# Computed notes on a nanobody for the DUF551 domain-containing protein of Escherichia coli

The site considered here poses a mixed chemical problem. Part of it is a strand surface carrying aromatic and aliphatic side chains, part is a proline-rich chain end with few side-chain polar groups, and between them lies an acidic loop. A binder has to cover greasy surface while also satisfying charge. The target is the DUF551 domain-containing protein from Escherichia coli, and the binder is a nanobody of 119 residues. Structures and outcomes alike are computed, not measured: the binding labels derive from how predicted complexes score at their interfaces, so whether any design truly binds is unknown.

Target sequence: MPEFDGPTPVTPDGWISCSERMPNDAQWCVVNTEYGYYVQCWSEGQGWLGDDISIPKCDVINWMPLPEPPQG

Starting nanobody sequence: QVQLVESGGGLVQAGGSLRLSCGASGTIAAMIALGWYRQASGKQRELVASIIIYLPPTYADSVKGRFTISRDNAKNTVYLQMNSLKPEDTAVYYCKAERYLRGTIYSYWGQGTQVTVSS

In silico complex, binder last:
């Protein structure tokens, strides 16, 4: 049974593996690492870039687009 | 414009506890991320704890099990409960909030509060 009806888990359906695809250049994302979650911007020439710390590409397990705020 | 003001710092003996507060002039419910950072003298600023919305908090390894970040949206306040303090925790602690709007991250920082842990 696919997970498209009933209560949806917060994390598994939203995370994208780096081996499947990367985000667009300059796209803000949440990255998942063994140390926790970080806000990072993907740069095709430089890898993941953050405001204070940039997460090495090899440390990123998967990513998702930064969620839009609830309407309002 | 969001303004952040930290409070609760001070001098404390090793093994003691402090609770830091970060009061915001605007609503924190709209922020994509809230966090605490610290900078010891002569060192680079480091992440201590953060909350990205809809996700569990992230902690630096050095504080896991001892520090707890929380938020109270009704009071527009972010907290850092610091237990089992060590001299190595001595630093200026900063509150940070991030807003994601129209593809852009806007960051807001407090001025910092000094925490000093004596041995």
């Amino acid at each position: 049974m696919p997970e498209f009806d009933g209560p949806t888990p917060v994390t598994p359906d939203g995370w994208i593996s780096c081996s499947e695809r990367m985000p667009n250049d300059a796209q803000w994302c949440v990255v998942n690492t063994e140390y926790g979650y970080y806000v990072q911007c993907w740069s095709e020439g430089q890898g993941w870039l953050g405001d204070d710390i940039s997460i090495p590409k090899c440390d990123v397990i998967n990513w998702m687009p930064l969620p839009e705020p609830p309407q309002g | 414009q969001v303004q952040l003001v930290e409070s609760g710092g001070g001098l404390v003996q090793a093994g003691g506890s402090l609770r830091l507060s970060c009061g915001a002039s605007g609503t924190i419910a709209a922020m994509i991320a809230l966090g605490w950072y610290r900078q010891a003298s002569g060192k680079q600023r480091e992440l201590v704890a953060s909350i990205i919305i809809y996700l569990p908090p992230t902690y630096a390894d050095s504080v896991k099990g001892r520090f707890t970040i929380s938020r109270d949206n009704a009071k527009n306040t972010v907290y850092l409960q610091m237990n089992s303090l060590k001299p190595e925790d001595t630093a200026v602690y900063y509150c940070k909030a991030e807003r994601y709007l129209r593809g852009t991250i806007y960051s807001y920082w407090g001025q910092g509060t000094q925490v000093t842990v004596s041995s």

Residues are numbered sequentially along each chain, not by an antibody scheme. On the target, Trp28, Val30 and Gly36 to Val39 lie in strands, while Trp15, Tyr35, Asp51, Asp52 and the stretch from Leu66 to Gly72 lie in loops. The starting nanobody is the first reference, and its modelled placement on the target is not reliable enough to assign contacts. Each variant below is compared with the reference current at that point.

## 1. Leu55Tyr + Thr58Arg

Due to Leu55Tyr + Thr58Arg, the predicted interaction is undermined. Both mutations sit in the second binding loop (CDR2), one exchanging an aliphatic side chain for a larger aromatic one, the other a small polar side chain for a long cationic one. Neither the reference nor the variant has a trustworthy pose, so the contacts cannot explain the result or separate the two changes. The starting nanobody remains the reference.

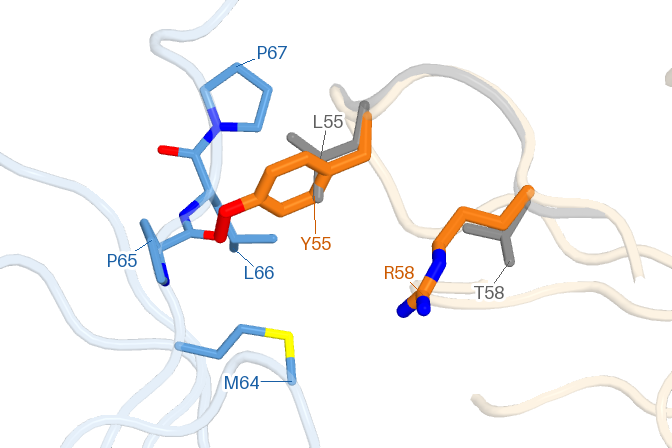
Close-up of Leu55Tyr and Thr58Arg, the old binder laid onto the new pose, with old side chains in gray, new ones in orange and target residues Met64, Pro65, Leu66 and Pro67 in blue. Only one of the repeated predictions is pictured each time, with dashes for its possible hydrogen bonds; the text goes by what most predictions agree on, which may be fewer bonds.

## 2. Ile105Met

It would seem that Ile105Met leaves predicted affinity for the target higher. Residue 105 is in the third binding loop (CDR3). No dependable contact can be given for the isoleucine, whereas the methionine lies against the target's Trp28. A plausible reason is that a long, flexible, nonpolar side chain suits the face of an indole ring. As the only mutation here, it accounts for the predicted gain, and the variant becomes the reference.

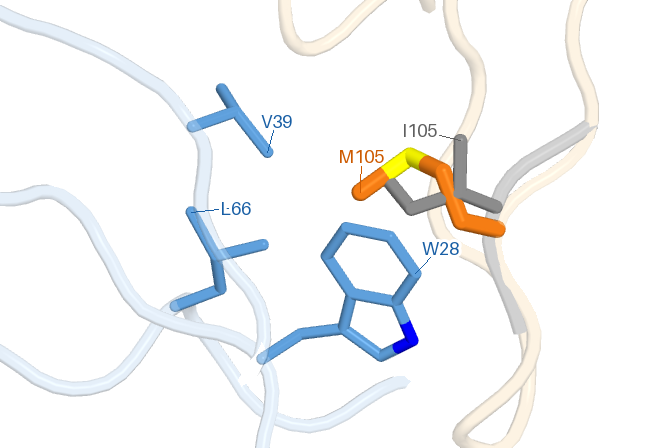
Close-up of Ile105Met with target residues Trp28, Val39 and Leu66.

## 3. Ala30Ser + Ala33Ser + Arg99Glu

Predicted binding of this nanobody to the target, given Ala30Ser + Ala33Ser + Arg99Glu, rises by a large margin. Residues 30 and 33 belong to the first binding loop (CDR1), residue 99 to CDR3. The mutated positions themselves do little: Ser30 only grazes the target's Pro69 and Pro70, Ser33 keeps the marginal touch on Val39 that Ala33 had, and residue 99 has no steady contact before or after. The clearer changes are in CDR2, where the binder's Ile53 now rests on Pro67 and Pro69 and its Tyr54 hydrogen-bonds to the backbone of Glu68, while Ile32 gives up Pro67. The gain may therefore come from a better-settled CDR2, but which mutation brings it about is unresolved. This variant becomes the reference.

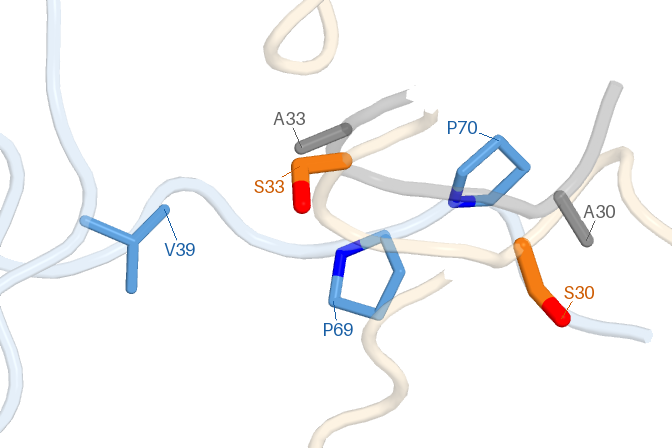
Close-up of Ala30Ser and Ala33Ser with target residues Val39, Pro69 and Pro70.

## 4. Lys96His + Tyr100Val

Mutant: Lys96His + Tyr100Val; predicted classification: strongly affinity-reducing. Both residues are in CDR3. In the reference, Lys96 packs against the target's Asp51 and forms a salt bridge with it, and Tyr100 covers Trp28 and Leu66. The variant has no reliable pose, so its replacement contacts are unknown. Histidine is a weaker partner for an acid than lysine, and valine offers less surface than tyrosine; either loss, or both, could contribute. The reference is unchanged.

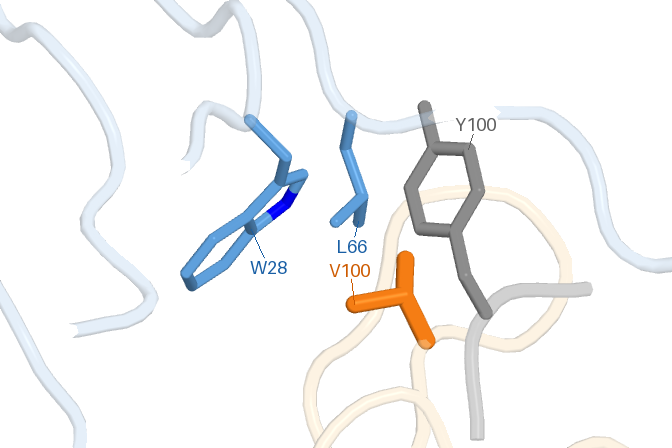
Close-up of Tyr100Val with target residues Trp28 and Leu66.

## 5. Ile53Leu + Leu55Arg + Ser107Gly

The predicted interaction made by the Ile53Leu + Leu55Arg + Ser107Gly variant loses much of its strength against the reference. In CDR2, Ile53 packs on the target's Pro67, Pro69 and Pro70, and Leu55 sits among Trp15, Tyr37 and Met64. In CDR3, Ser107 hydrogen-bonds to Asp51. No confident placement survives the three mutations. Putting a charged arginine where leucine meets nonpolar surface is a likely liability, and glycine has no side chain with which to replace serine's hydrogen bond, yet the shares cannot be divided. The reference is kept.

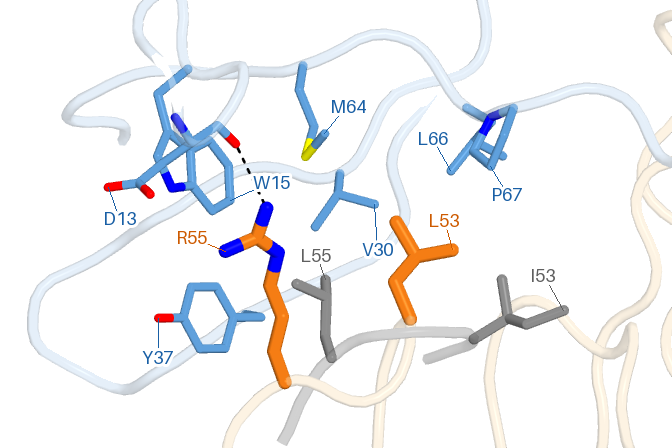
Close-up of Ile53Leu and Leu55Arg with target residues Asp13, Trp15, Val30, Tyr37, Met64, Leu66 and Pro67.

## 6. Ala29Leu + Ser33Arg

The Ala29Leu + Ser33Arg variant, set against the reference, is predicted to be a stronger binder of the target. Both mutations are in CDR1. Ala29 only grazes the target's Pro70, while Leu29 packs on it properly. Ser33 makes a marginal touch on Val39; Arg33 packs there and adds a salt bridge with Asp52. The binder's own Tyr37, a framework residue, also gains a hydrogen bond to Asp52. In exchange, Arg45 loses its salt bridge with Asp52, Ile53 leaves Pro70 and Leu55 leaves Met64. Added nonpolar contact and a cation beside an acid plausibly outweigh those losses, though the two mutations are not tested apart. This variant becomes the reference.

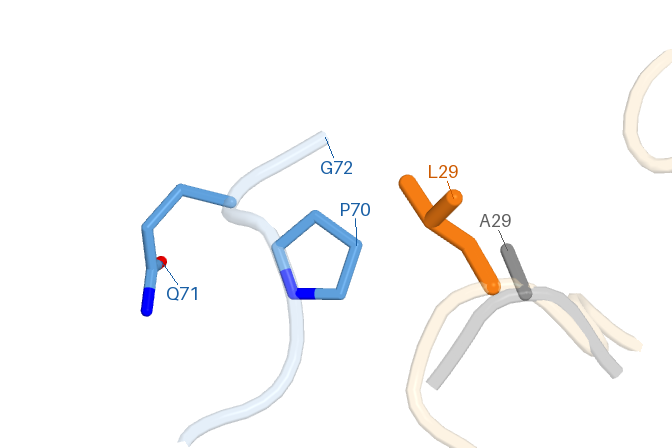
Close-up of Ala29Leu with target residues Pro70, Gln71 and Gly72.

## 7. Leu29Val + Tyr54Gln + Leu55Val

Due to Leu29Val + Tyr54Gln + Leu55Val, the predicted interaction is severely undermined. Val29 in CDR1 still packs on the target's Pro70, and Val55 in CDR2 still meets Trp15 and Tyr37. Residue 54 changes most: Tyr54 packs on Pro67 and Pro70 and hydrogen-bonds to the backbone of Glu68, whereas Gln54 keeps only Pro67. Ile32 gains Leu66. Loss of an aromatic side chain among prolines is the most visible deficit, though the smaller valines may also cost something. The reference stands.

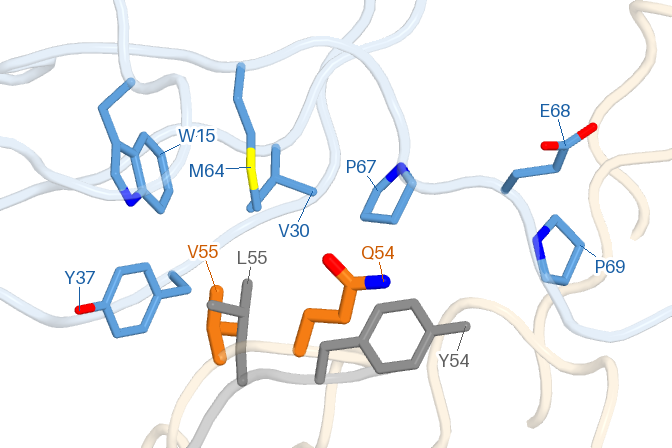
Close-up of Tyr54Gln and Leu55Val with target residues Trp15, Val30, Tyr37, Met64, Pro67, Glu68 and Pro69.

## 8. Ser30Ala + Arg33Ser + Arg102Gly

It would seem that Ser30Ala + Arg33Ser + Arg102Gly leaves predicted affinity for the target far lower. In CDR1, Ala30 packs on the target's Pro69, which Ser30 only brushes, but Ser33 has none of Arg33's contacts with Val39 and Asp52. In CDR3, Arg102 touches nothing steadily, while Gly102 hydrogen-bonds to Glu68 through its own backbone. The whole pose shifts: Arg45 and Lys96 form salt bridges with Asp52 and Tyr100 reaches Glu68, but Leu29, Ile32 and Ile53 lose Pro70, Pro69 and Pro67 respectively. The new polar contacts apparently do not repay the lost nonpolar ones. No single mutation can be blamed, and the reference is retained.

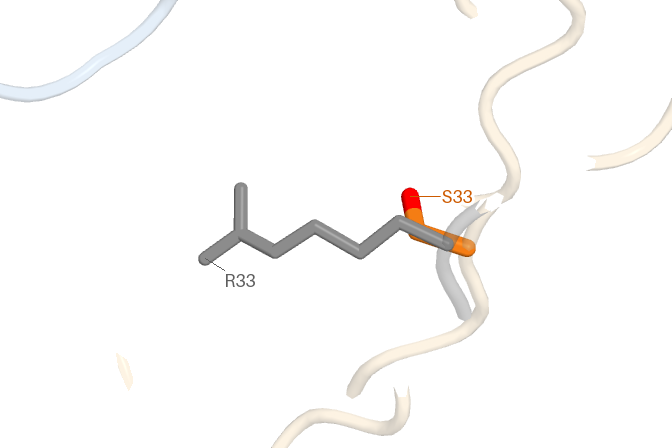
Close-up of Arg33Ser, the old binder laid onto the new pose, with no target residue close enough to be drawn.

## 9. Thr58Asp + Tyr59Phe

Predicted binding of this nanobody to the target, given Thr58Asp + Tyr59Phe, drops steeply. Both positions are at the far end of CDR2. Thr58 packs on the target's Gly36 and Tyr38 and hydrogen-bonds to the backbone of Tyr37; Tyr59 makes only slight contact with Tyr35. The variant's pose is unreliable. Introducing a negative charge at the better-connected position may be the larger disturbance, but the pair is not separated. The reference does not change.

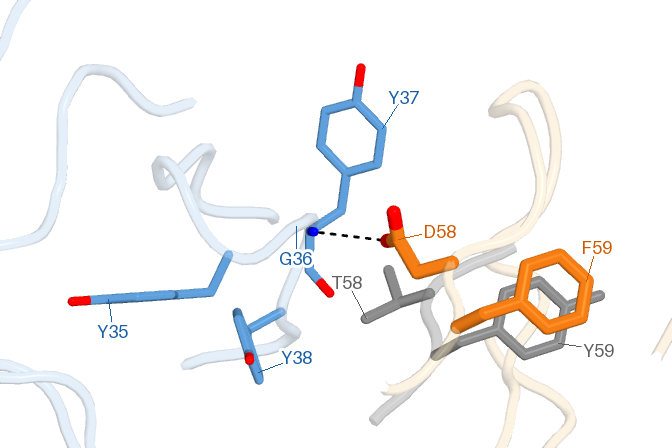
Close-up of Thr58Asp and Tyr59Phe with target residues Tyr35, Gly36, Tyr37 and Tyr38.

## 10. Ile53Leu + Ser107Ala

Mutant: Ile53Leu + Ser107Ala; predicted classification: strongly affinity-reducing. Ile53 in CDR2 packs on the target's Pro67 and Pro69, while Leu53 retains only Pro67. Ser107 in CDR3 lightly touches Asp51, and Ala107 has no steady contact. Elsewhere Ile32 exchanges Pro69 for Leu66, Tyr100 picks up Pro67 and Glu68, Leu29 loses Pro70 and Tyr54 loses Pro67. Leucine has isoleucine's size and polarity but a different shape, so fit against the prolines may matter; the contribution of residue 107 remains open. The reference is carried on.

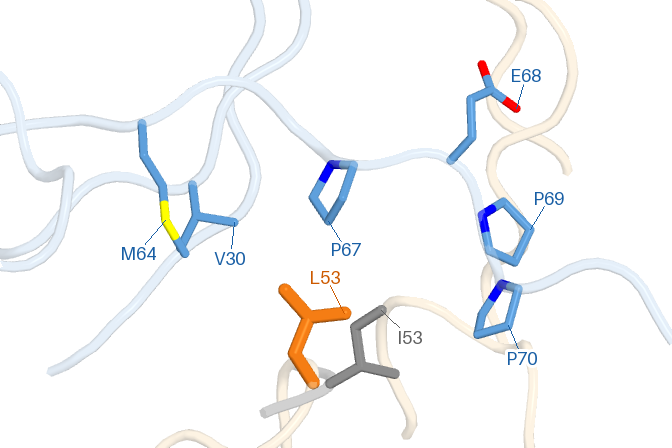
Close-up of Ile53Leu with target residues Val30, Met64, Pro67, Glu68, Pro69 and Pro70.

## 11. Ile32Pro + Leu55Val + Thr58Ser

The predicted interaction made by the Ile32Pro + Leu55Val + Thr58Ser variant loses a great deal of strength against the reference. Ile32 in CDR1 packs on the target's Pro69. In CDR2, Leu55 covers Trp15 and Tyr37, and Thr58 packs on Gly36 and Tyr38 while hydrogen-bonding to the backbone of Tyr37. None of the replacements has a dependable contact. Proline restricts the backbone and could disturb CDR1, but the milder changes at 55 and 58 cannot be excluded. The reference stays in place.

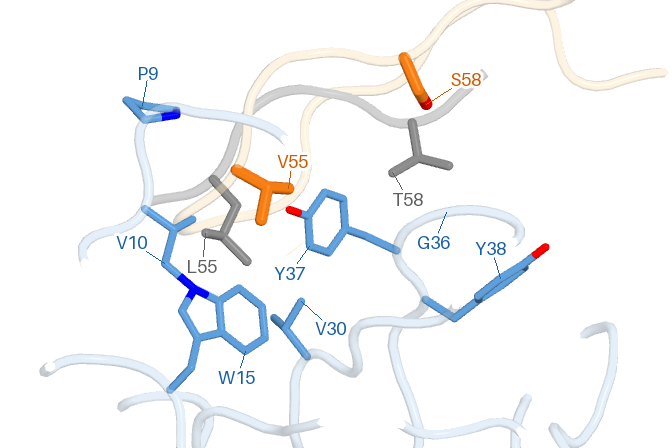
Close-up of Leu55Val and Thr58Ser with target residues Pro9, Val10, Trp15, Val30, Gly36, Tyr37 and Tyr38.

## 12. Tyr54Val + Glu98Val

The Tyr54Val + Glu98Val variant, set against the reference, is predicted to be a much weaker binder of the target. Tyr54 in CDR2 packs on the target's Pro67 and Pro70 and hydrogen-bonds to the backbone of Glu68. Glu98 in CDR3 lies near Asp51, a pairing of like charges. The variant lacks a confident pose. Valine cannot make tyrosine's side-chain hydrogen bond, which offers one reason, while removal of the repulsive glutamate evidently does not compensate. The reference holds.

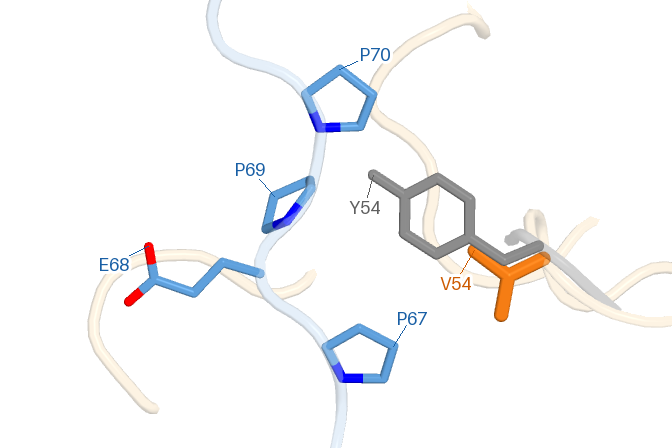
Close-up of Tyr54Val with target residues Pro67, Glu68, Pro69 and Pro70.

## 13. Ser30Ile + Tyr54Val + Leu55Tyr

Due to Ser30Ile + Tyr54Val + Leu55Tyr, the predicted interaction is heavily undermined. Ser30 in CDR1 just brushes the target's Pro69. In CDR2, Tyr54 contacts Pro67, Pro70 and the backbone of Glu68, and Leu55 packs on Trp15 and Tyr37. The new side chains cannot be placed with confidence. Losing tyrosine's hydrogen bond at 54 is again a possible cause, with the bulkier residue at 55 another; the combination does not tell them apart. The reference persists.

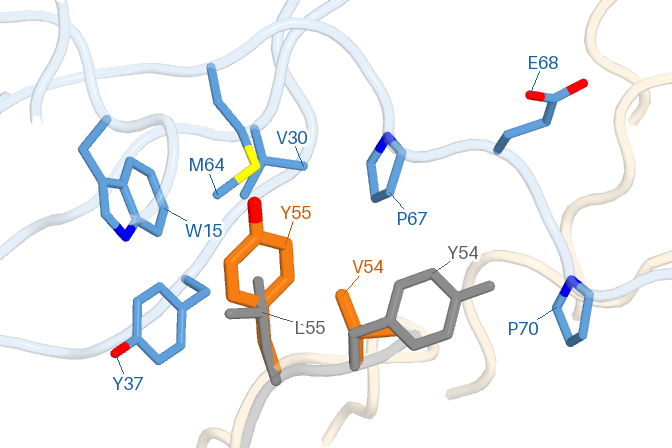
Close-up of Tyr54Val and Leu55Tyr, the variant laid onto the earlier design's pose, with target residues Trp15, Val30, Tyr37, Met64, Pro67, Glu68 and Pro70.

## 14. Glu98Leu

It would seem that Glu98Leu leaves predicted affinity for the target about where it was. In CDR3, Glu98 places a like charge near the target's Asp51, whereas Leu98 packs on Val39 and Asp51. Ile32 also gains Val39 and Leu66, and Lys96 gains a salt bridge with Asp52. These contacts would suggest an improvement, and they do not explain why none is predicted. The reference keeps Glu98.

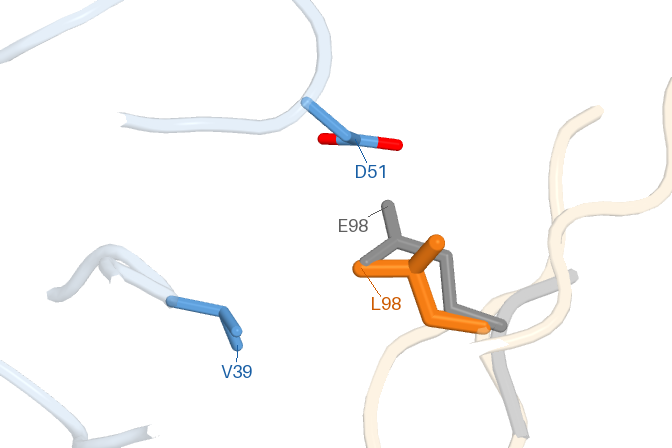
Close-up of Glu98Leu with target residues Val39 and Asp51.

## 15. Ile32Ala

Predicted binding of this nanobody to the target, given Ile32Ala, drops sharply. Ile32 in CDR1 packs on the target's Pro69; the alanine variant has no reliable pose. Alanine is still nonpolar but much smaller, so lost contact area is the likely reason. With no other mutation present, the predicted loss belongs to this position. The reference is maintained.

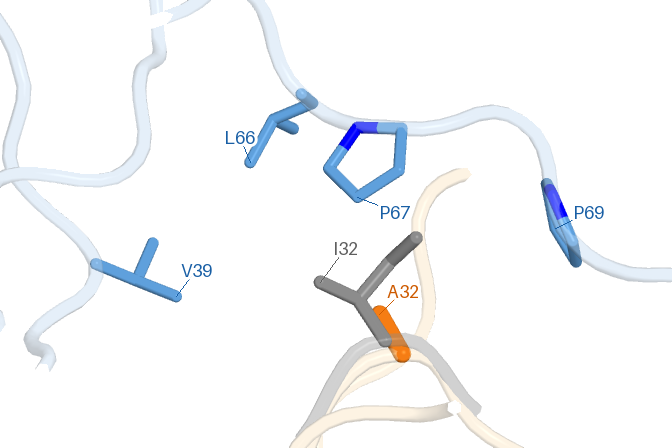
Close-up of Ile32Ala, the variant laid onto the earlier design's pose, with target residues Val39, Leu66, Pro67 and Pro69.

## 16. Leu55Ile + Met105Trp

Mutant: Leu55Ile + Met105Trp; predicted classification: strongly affinity-reducing. Leu55 in CDR2 packs on the target's Trp15 and Tyr37, and Met105 in CDR3 packs on Trp28. Neither replacement has a trustworthy contact. Tryptophan is bulkier and more rigid than methionine and may not fit the same space, but the subtler change at 55 could also contribute. The reference is left as it is.

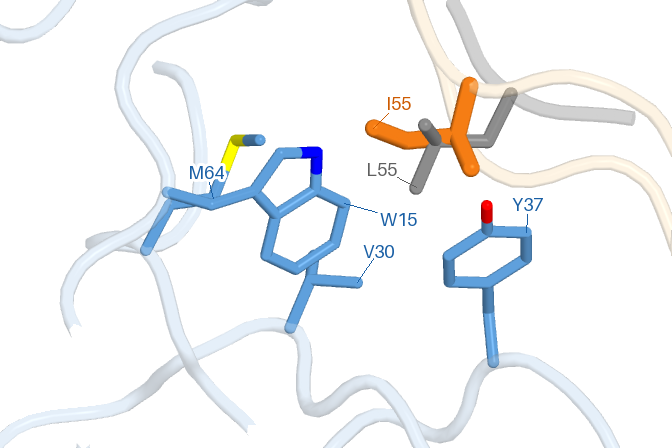
Close-up of Leu55Ile with target residues Trp15, Val30, Tyr37 and Met64.

## 17. Leu55Ala + Tyr59His + Tyr100Ile

The predicted interaction made by the Leu55Ala + Tyr59His + Tyr100Ile variant loses considerable strength against the reference. Leu55 packs on the target's Trp15 and Tyr37, Tyr59 only skims Tyr35, and Tyr100 in CDR3 packs on Trp28 and Leu66. The pose is not confident after mutation. Less nonpolar surface at 55 and a lost aromatic ring at 100 are both reasonable contributors, not separable here. The reference therefore remains the variant from section 6.

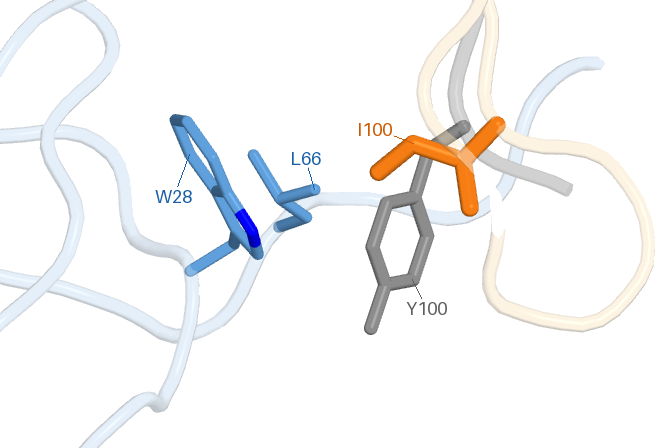
Close-up of Tyr100Ile, the variant laid onto the earlier design's pose, with target residues Trp28 and Leu66.

## The best design and what the target favors

The best predicted design carries Ala29Leu, Ala30Ser, Ala33Arg, Arg99Glu and Ile105Met relative to the starting nanobody. It is predicted to bind far better than that start, and its modelled interface is moderately confident.

Final nanobody sequence: QVQLVESGGGLVQAGGSLRLSCGASGTILSMIRLGWYRQASGKQRELVASIIIYLPPTYADSVKGRFTISRDNAKNTVYLQMNSLKPEDTAVYYCKAEEYLRGTMYSYWGQGTQVTVSS

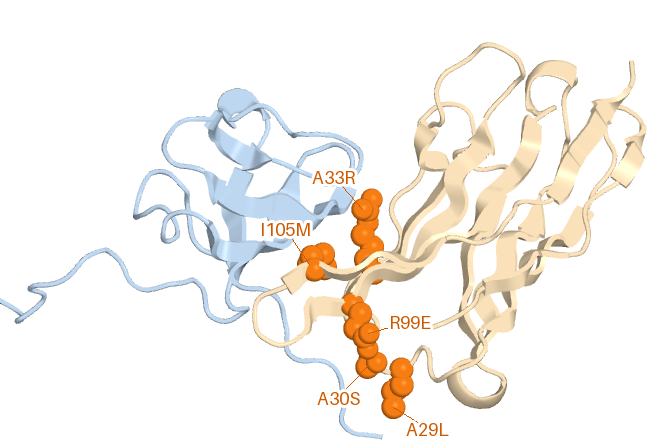
The whole final complex, with the target in pale blue, the binder in pale orange and the side chains that differ from the start shown as orange spheres.

The predictions favor a binder that lays nonpolar side chains over the target's proline-rich end. Ile32 has the clearest support, since shrinking it to alanine alone is costly. Leu29 on Pro70 and Ile53 on Pro67 and Pro69 fit the same picture, and Tyr54 adds a hydrogen bond to the backbone of Glu68; replacements of Tyr54 with glutamine or valine all fare badly, though always in company.

On the strand side, Leu55 against the target's Trp15 and Tyr37 is best left alone: tyrosine, arginine, valine, isoleucine and alanine all appear in weaker predicted variants, never by themselves. Thr58, small and able to hydrogen-bond, likewise has no successful substitute among arginine, aspartate and serine. In CDR3, methionine at 105 is favored over isoleucine on direct evidence, while tryptophan there is doubtful. An aromatic residue at 100 seems preferable to valine or isoleucine over Trp28 and Leu66.

The acidic loop calls for cations: Lys96 faces Asp51 and Arg33 faces Asp52, though neither is tested alone. Acidic side chains near this loop look undesirable in principle, yet replacing Glu98 with leucine brings no predicted gain. What to avoid, then, is trimming or charging the nonpolar contacts, and expecting new polar contacts to make up for them.